An antibody Fv against a Sphingobacterium lipocalin-like protein

The starting design was an antibody Fv that sat with both chains against the strands, loops and a helical stretch of its target, a lipocalin-like domain-containing protein from an unclassified Sphingobacterium. Every structure here was computed, and every outcome was inferred from those predictions rather than measured.

Target sequence: MMIKKSNDKFFILLLSLILVISCRNPVKETLRGNWIIQSMNHDSEDILHTLEANMMSFHKNGECSFARTSKDRLGLGSWYFIKDTLVIDGGISPFSGKYLVEVKTDEDEVLIHLRSAETDIKATKMLLSF

Starting design: VH: QVQLQQSDAELVKPGASVKISCKASGYTFTSKSMHWAKQKPEQGLEWIGYISTKKGTTKYNEKFKGKATLTADKSSSTAYMQLNSLTSEDSAVYFCKRSDGIHWGQGTTLTVSS VL: DIQMTQSPASLSVSVGETVTITCRASENINIRLAWYQQKQGKSPQLLVYAASFLVDGVPSRFSGSGSGTQYSLKINSLQSEDFGSYYCQHQQARIMTFGGGTRLEIK

Predicted complex (target, then binder):
């Protein structure tokens, strides 16, 4: 009788459970919602004053909304993660890019810092979180 | 059904101290900080201070330093405000308020009378 | 310390009229502003957050606007239930400041 065969089923089941638990991305969960943009630099230039509104939103369905500018009249895009890297695809928008994401949560104060090669964004989560 | 339930109205003499409670239910108490505000009859709202329900750290409006002491008890999900050396100027309705602004306690009326 | 100057202090108006209440901050608060309604004897109720976002269930006749240091709450076609007191509020870094309030009374 093969002593190891019965343990393989138990081990596979345990691994499956671990994989389900580890699939959650806590940064992704925090990012979903509405944000007030506090600073924004694009190509080393402060562009905050050029935004029609100082806000951005990340939706559950992988869509995002950002402040429109004179050059980007849509203010729409998509977002997703490749491992720990946030990708925002908004076409010609200064929001487009691959970002390192830092989150600082102090109870109900949530701050985020998005840094790409071209764009640096600091934002605070809106008064009503989520 | 988030709820902030404050303690009953108090009638106290000048010079005494009082402790007003704010019991939270319907959410994780340590996930949101708590603020307190004062409102004298037919007057506006005045911020007293803030307490971190997780860490116990506080910030006070300078006007209320020495007058108010904020504490929080994680085990009972209750925030407290103690007011010391009471005078008639302390007669007011006092509110606790969750940091998001949606949830307020019902108010506790304090009357300081000789 | 940020100061919030709210005006007018009181208003006497009729049902069906349109009202604008203003709030000026002593420095740029970057839309970190809320509006509350308070009925006599009740707790304040949040109407607007982040200057222009209505809380779910607030009638669409309410609208908030503004940026920088200047903010407004507009109430179109006043209803009898809209009378009461209104407050603007700024909050940042665990510090909170209220405007002086506006009492909205029936004419």
């Amino acid at each position: 009788m093969m002593i190891k065969k019965s343990n393989d089923k138990f081990f596979i089941l345990l691994l499956s459970l671990i994989l389900v638990i580890s699939c959650r991305n806590p940064v992704k969960e925090t990012l979903r919602g509405n944000w007030i943009i506090q600073s924004m630099n694009h190509d080393s230039e402060d562009i905050l004053h050029t935004l029609e509104a100082n806000m951005m939103s990340f939706h559950k369905n992988g869509e995002c909304s950002f402040a429109r500018t004179s050059k980007d009249r849509l203010g729409l895009g998509s977002w997703y993660f490749i491992k720990d890297t946030l990708v925002i695809d908004g076409g010609i928008s200064p929001f487009s890019g691959k970002y390192l994401v830092e989150v600082k949560t102090d109870e109900d104060e949530v701050l985020i810092h998005l840094r790409s090669a071209e764009t640096d964004i600091k934002a605070t989560k809106m008064l009503l979180s989520f | 059904q988030v709820q902030l339930q404050q303690s009953d109205a108090e009638l106290v003499k000048p010079g005494a101290s009082v402790k007003i409670s704010c019991k939270a239910s319907g959410y994780t108490f340590t996930s949101k900080s708590m603020h307190w505000a004062k409102q004298k009859p037919e007057q506006g709202l005045e911020w007293i201070g803030y307490i971190s329900t997780k860490k116990g750290t506080t910030k006070y409006n300078e006007k209320f330093k020495g007058k108010a002491t904020l504490t929080a008890d994680k085990s009972s999900s209750t925030a407290y405000m103690q007011l010391n050396s009471l005078t008639s100027e302390d007669s007011a309705v006092y509110f606790c308020k969750r940091s998001d602004g949606i949830h307020w306690g019902q108010g506790t009326t304090l009357t300081v009378s000789s | 310390d940020i100061q919030m100057t709210q005006s007018p202090a009181s208003l006497s108006v009729s049902v069906g009229e349109t009202v604008t209440i203003t709030c000026r901050a002593s420095e740029n608060i970057n839309i970190r502003l809320a509006w509350y309604q308070q009925k006599q004897g009740k707790s304040p109720q949040l109407l607007v957050y982040a200057a222009s976002f209505l809380v779910d269930g607030v009638p669409s006749r309410f609208s908030g606007s503004g940026s920088g240091t200047q903010y407004s709450l507009k109430i179109n076609s006043l209803q009898s239930e809209d009378f009461g007191s209104y407050y603007c509020q700024h909050q940042q870094a665990r510090i909170m400041t209220f405007g002086g309030g506006t009492r909205l009374e029936i004419k």

Numbering runs sequentially along each chain, with no antibody scheme applied. One part of the binder met an acidic stretch of the target. Heavy-chain K55 formed a salt bridge with target D106, heavy-chain S52 hydrogen-bonded to target E107, and heavy-chain S33 and S99 to target D108, while light-chain R94 paired with target D106 and E109.

Another part covered hydrophobic side chains. Heavy-chain I102 and light-chain L46 and Y49 lay against target L128, light-chain F53 against target M55 and M126, and light-chain I31 against target I36. Alongside, light-chain N30 and R32 made hydrogen bonds around target Q38. Each mutant was built on, and compared with, the best design so far, which we will call the baseline.

1. Heavy-chain I102L with light-chain F53L seemed, in the predictions, to help binding greatly. Both leucines kept their predecessors' partners: target L128 for the one in CDR-H3, and target M55 and M126 for the one in CDR-L2. Elsewhere, heavy-chain Y50 came to rest on target D108 and heavy-chain D100 on target L127, while light-chain R32 stopped packing against target Q38. Leucine may have fitted these hydrophobic surfaces better and let the other loops settle, but neither mutation could be credited separately. The pair became the baseline.

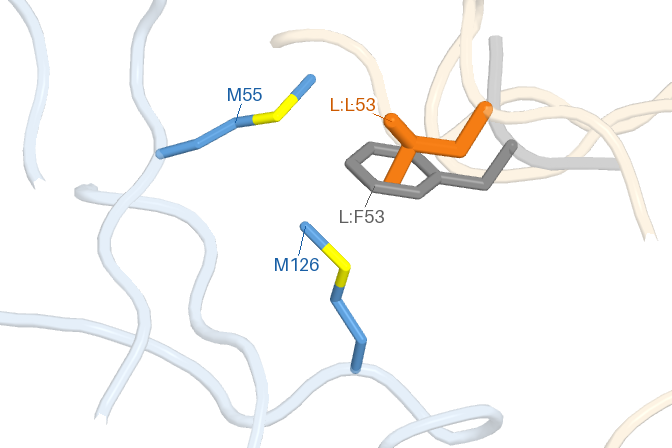
Light-chain F53L is shown beside target M55 and M126, with the old side chain gray, the new one orange and the target's residues blue. Dashes in these pictures mark polar contacts in a single prediction; a bond that most other predictions lack is treated as absent in the text.

2. Our model suggested that heavy-chain Y50F and L102D with light-chain I31V severely hindered recognition of the target. In the baseline, these positions had touched target D108, target L128, and target I36 and M55, respectively. The mutant could not be placed reliably, leaving no new contacts to read. A charged aspartate facing target L128 was a plausible culprit, although the lost hydroxyl and the shorter valine might also have mattered. The baseline stood.

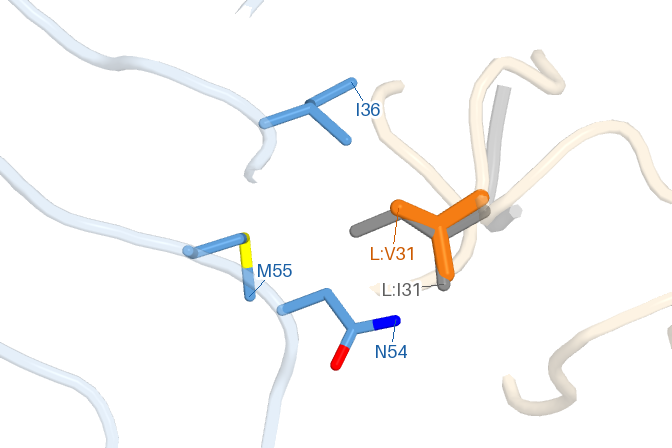
Light-chain I31V is shown with target I36, N54 and M55.

3. Heavy-chain K32R left the binder, as modelled, about as sticky toward the target as before. In CDR-H1, lysine had only grazed target L127, and arginine did the same. Heavy-chain D100 picked up target L128, while heavy-chain Y50 let go of target D108. Exchanging one long, positive side chain for another apparently mattered little at so light a contact, and the mutation was not kept.

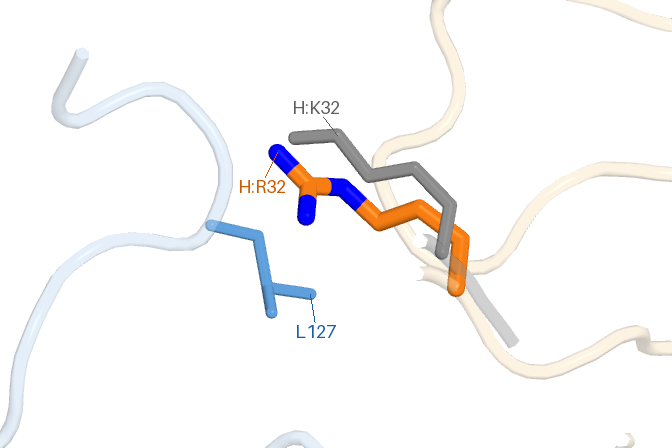
Heavy-chain K32R is shown next to target L127.

4. Light-chain L53Y seemed to hurt predicted binding badly. Leucine had nestled against target M55 and M126, whereas with tyrosine no dependable arrangement of the complex emerged. Here a single mutation was responsible. Since the starting phenylalanine had occupied the same site, an aromatic ring could evidently be accommodated. More likely, tyrosine's added hydroxyl was too polar or reached too far for a surface made of methionines. Leucine stayed.

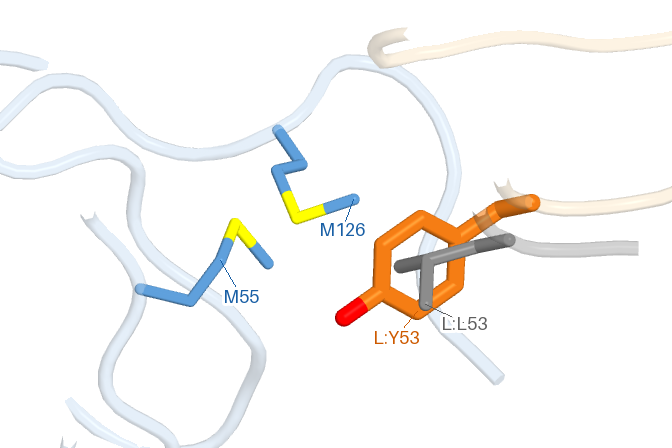
Light-chain L53Y is shown with target M55 and M126.

5. Our model suggested that heavy-chain L102H with light-chain N30S and I31R sharply impaired recognition. In CDR-L1, N30 had hydrogen-bonded to target N54 and the backbone of target I37, and I31 had covered target I36 and M55. Heavy-chain L102 had leaned on target L128. The mutant's position was too uncertain to trace contacts. Putting polar or charged groups on hydrophobic surfaces while shortening a hydrogen-bonding side chain offered several possible explanations, and none of the mutations was retained.

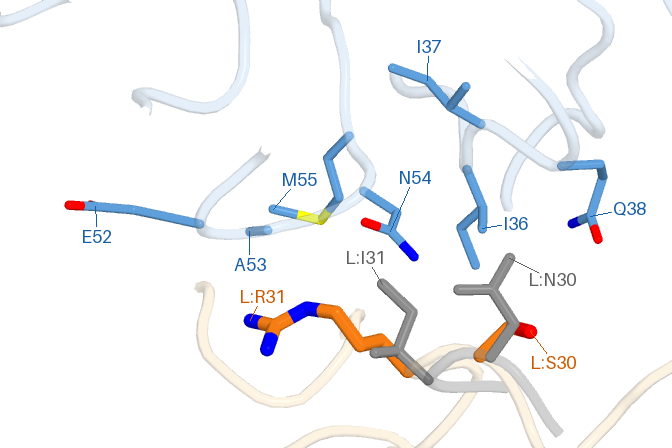
Light-chain I31R and N30S are shown among target residues including I36, I37, Q38, N54 and M55.

6. Heavy-chain S33K with light-chain L53V and Q91Y rendered the modelled binder far less sticky. Heavy-chain S33 had hydrogen-bonded to target D108, light-chain L53 had covered the target methionines, and light-chain Q91 had just brushed target L127. No trustworthy placement was found for the mutant. Lysine might have been too long for the serine's site despite its complementary charge, but a shorter valine or a bulkier tyrosine could equally have been at fault. The baseline was unchanged.

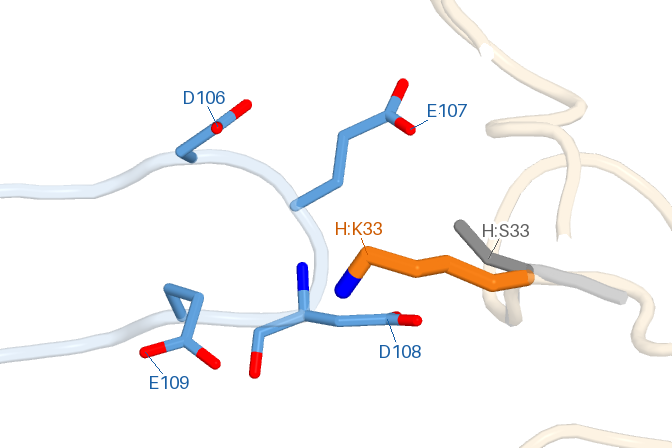
Heavy-chain S33K is shown near target D106, E107, D108 and E109, with the mutant laid onto the earlier design's pose.

7. Heavy-chain S99T with light-chain L53Y appeared, by computation, to hurt binding a great deal. The CDR-H3 serine had made only glancing contact with target D108 and L127, while the leucine had sat on target M55 and M126. Again the complex had no reliable geometry. Because light-chain L53Y had done comparable damage alone, this mutant said little about threonine. Both mutations were dropped.

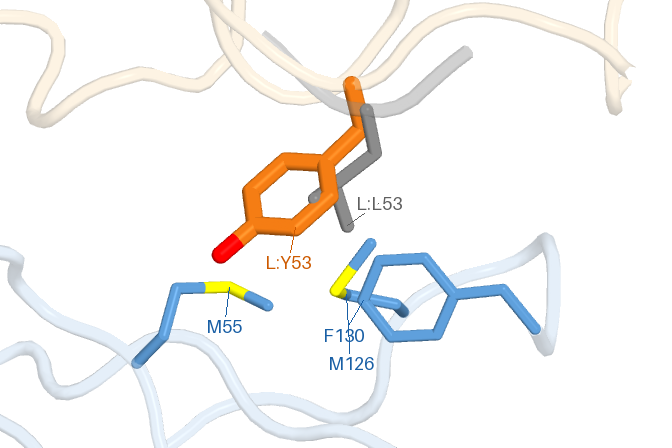
Light-chain L53Y is shown with target M55, M126 and F130.

8. Our model suggested that heavy-chain L102I with light-chain R32S and A93Y hindered recognition. The restored isoleucine lay against target F130 instead of L128. Light-chain S32 lacked arginine's hydrogen bond to target Q38 and scarcely reached target I36. In CDR-L3, Y93 kept the backbone hydrogen bond to target E109 and added packing there, while heavy-chain Y50 lost target D108. The added packing apparently did not offset the losses, and the baseline held.

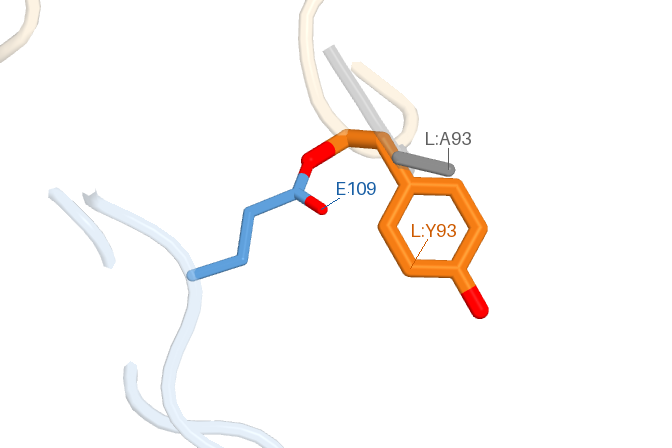
Light-chain A93Y is shown beside target E109.

9. Heavy-chain Y50V with light-chain S52K made the binder less sticky in the prediction. In CDR-H2, valine made no consistent contact where tyrosine had met target D108. The light-chain lysine lay along target M55, which serine had only skimmed, and heavy-chain D100 gained target L128. The contacts did not settle the cause, since the third mutant had lost that same tyrosine contact without evident cost. Neither mutation was carried forward.

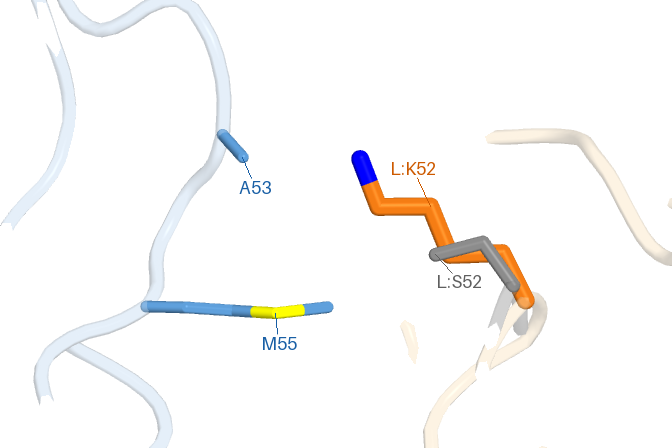
Light-chain S52K is shown with target A53 and M55.

10. Heavy-chain S52E with light-chain R32T and L53K seemed to hurt predicted binding severely. Heavy-chain S52 had hydrogen-bonded to target E107 and light-chain R32 to target Q38, with light-chain L53 on the target methionines. The mutant could not be docked with any certainty. Glutamate might have repelled the acidic stretch, threonine might have fallen short of its partner, and lysine would have brought charge to a hydrophobic patch. The baseline remained.

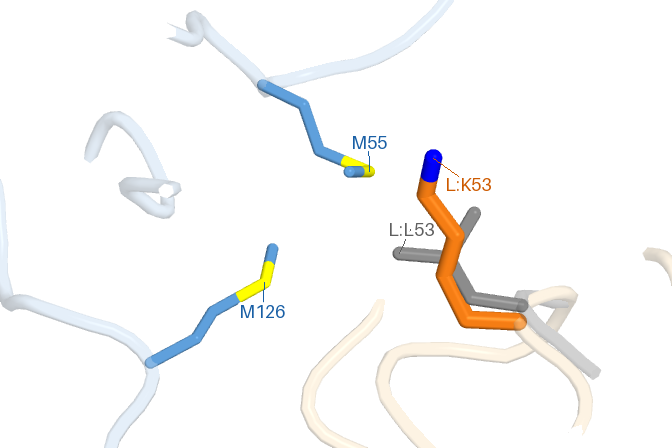
Light-chain L53K is shown against target M55 and M126.

11. Our model suggested that heavy-chain S99V enhanced recognition of the target. Where serine had hardly reached target D108 and L127, valine packed against both. Heavy-chain D100 also gained target L128, light-chain R32 gained target I36, and light-chain R94 formed a salt bridge with target E109, although heavy-chain Y50 left target D108. This single mutation probably worked by filling a loosely packed space with a compact, nonpolar side chain. It joined the baseline.

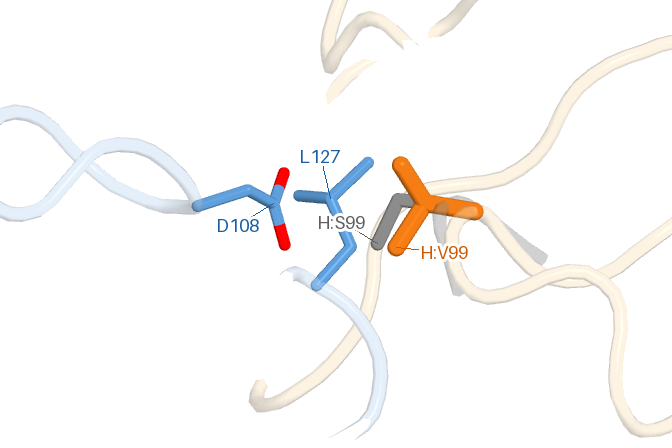
Heavy-chain S99V is shown with target D108 and L127.

12. Heavy-chain K32R and T53M with light-chain Q92L rendered the binder stickier, as computed. Lysine had only brushed target D108 and L127, but arginine now hydrogen-bonded to the backbone of target L127 and rested on target F130. Before and after, heavy-chain position 53 had no stable target contact and light-chain position 92 merely grazed target L127. Light-chain Q91 gained packing on target L127, and a salt bridge to target E107 passed from heavy-chain K55 to light-chain R94. Arginine showed the clearest change, yet it had been neutral alone on an earlier baseline, so any benefit may have depended on heavy-chain V99 or the accompanying mutations. All three entered the baseline.

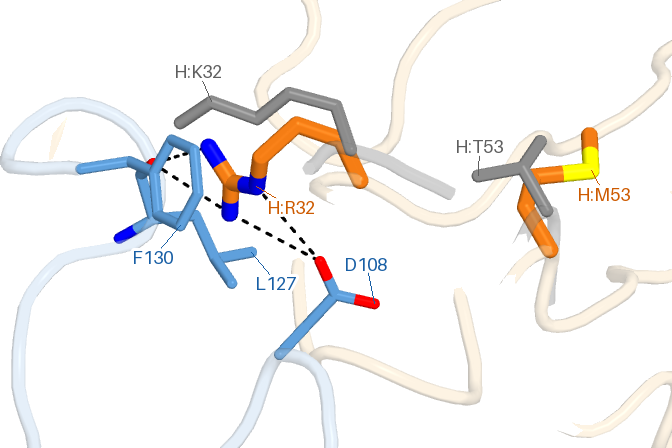
Heavy-chain K32R and T53M are shown with target D108, L127 and F130.

13. Light-chain N30I and L92D seemed to hurt binding in the model. Isoleucine lay against target Q38 and N54 but could not supply asparagine's hydrogen bonds to target N54 and the I37 backbone. Aspartate, like leucine, made only faint contact with target L127, and light-chain R32 slipped off target I36. The lost hydrogen bonds were a likely cost, though a negative charge near that target leucine might have contributed. The baseline was kept.

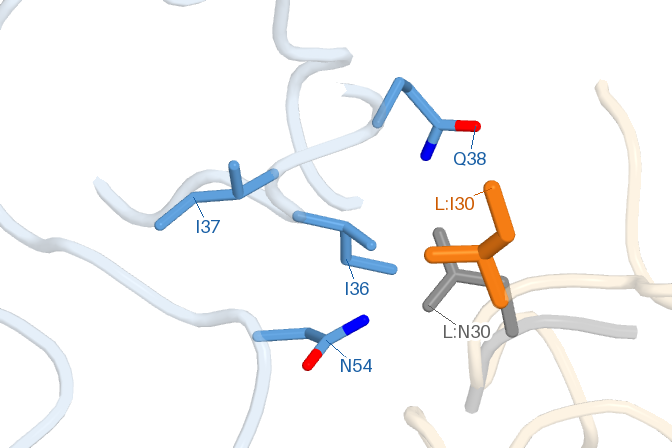
Light-chain N30I is shown with target I36, I37, Q38 and N54.

14. Our model suggested that heavy-chain S31Y with light-chain A93W and R94F greatly hindered recognition. Light-chain R94 had formed salt bridges with target D106, E107 and E109 and a hydrogen bond to the D106 backbone, whereas phenylalanine merely lay against target E107 and E109. Tryptophan met target E109 and L111, where alanine had met target D108 and E109. Heavy-chain position 31 stayed at the fringe of target D108. Removing a positive charge from the acidic stretch was the most plausible cause, though it was not tested alone. These mutations were left behind.

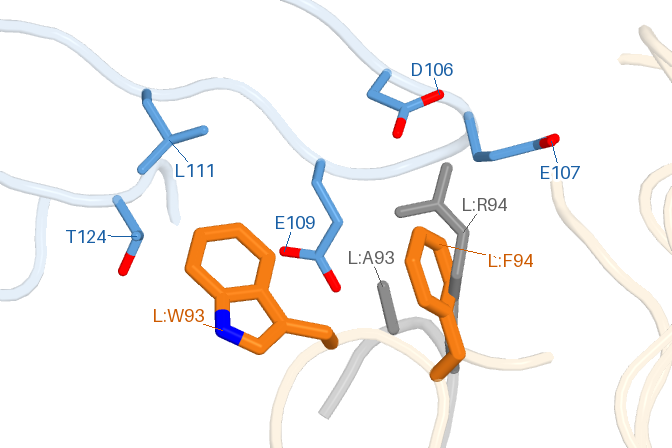
Light-chain A93W and R94F are shown with target D106, E107, E109, L111 and T124, with the old binder laid onto the new pose.

The best design overall was therefore the twelfth mutant, carrying heavy-chain K32R, T53M, S99V and I102L and light-chain F53L and Q92L. It was predicted to bind far better than the starting design, and its interface was modelled with confidence.

Final design: VH: QVQLQQSDAELVKPGASVKISCKASGYTFTSRSMHWAKQKPEQGLEWIGYISMKKGTTKYNEKFKGKATLTADKSSSTAYMQLNSLTSEDSAVYFCKRVDGLHWGQGTTLTVSS VL: DIQMTQSPASLSVSVGETVTITCRASENINIRLAWYQQKQGKSPQLLVYAASLLVDGVPSRFSGSGSGTQYSLKINSLQSEDFGSYYCQHQLARIMTFGGGTRLEIK

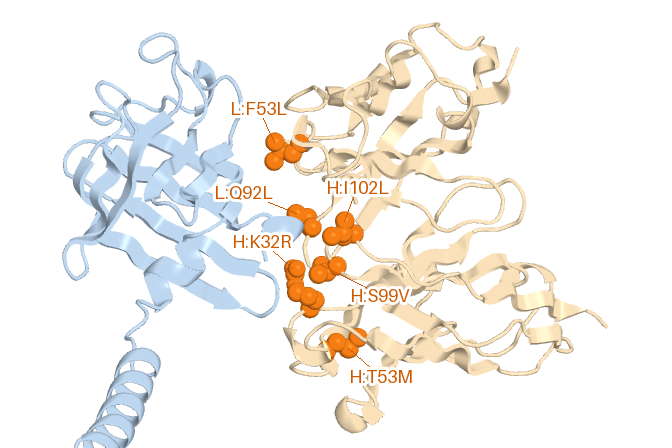
The whole final complex is shown with the target pale blue, the binder pale orange and the side chains that differ from the start as orange spheres.

So what did this target want? At its acidic stretch, D106 to E109, the predictions favored positive charges and small hydrogen-bond donors, supplied by light-chain R94 and heavy-chain K55, S33 and S52. On its hydrophobic surface they favored compact aliphatic side chains, most clearly light-chain L53 on target M55 and M126 and heavy-chain V99 on target L127. Light-chain Y49 and heavy-chain D100 covered target L128, and heavy-chain R32 reached target F130 and the L127 backbone. Heavy-chain L102 was also retained, though it was not among the final design's main contacts. Around target I36, Q38 and N54, the favored arrangement was hydrophobic light-chain I31 flanked by hydrogen-bonding N30 and R32.

The clearest thing to avoid was tyrosine at light-chain position 53. With less certainty, because the mutations came in groups, the predictions also disfavored charged or polar groups on the hydrophobic contacts, an acid facing the acidic stretch, and giving up the polar bonds of light-chain N30, R32 or R94, even in exchange for more packing.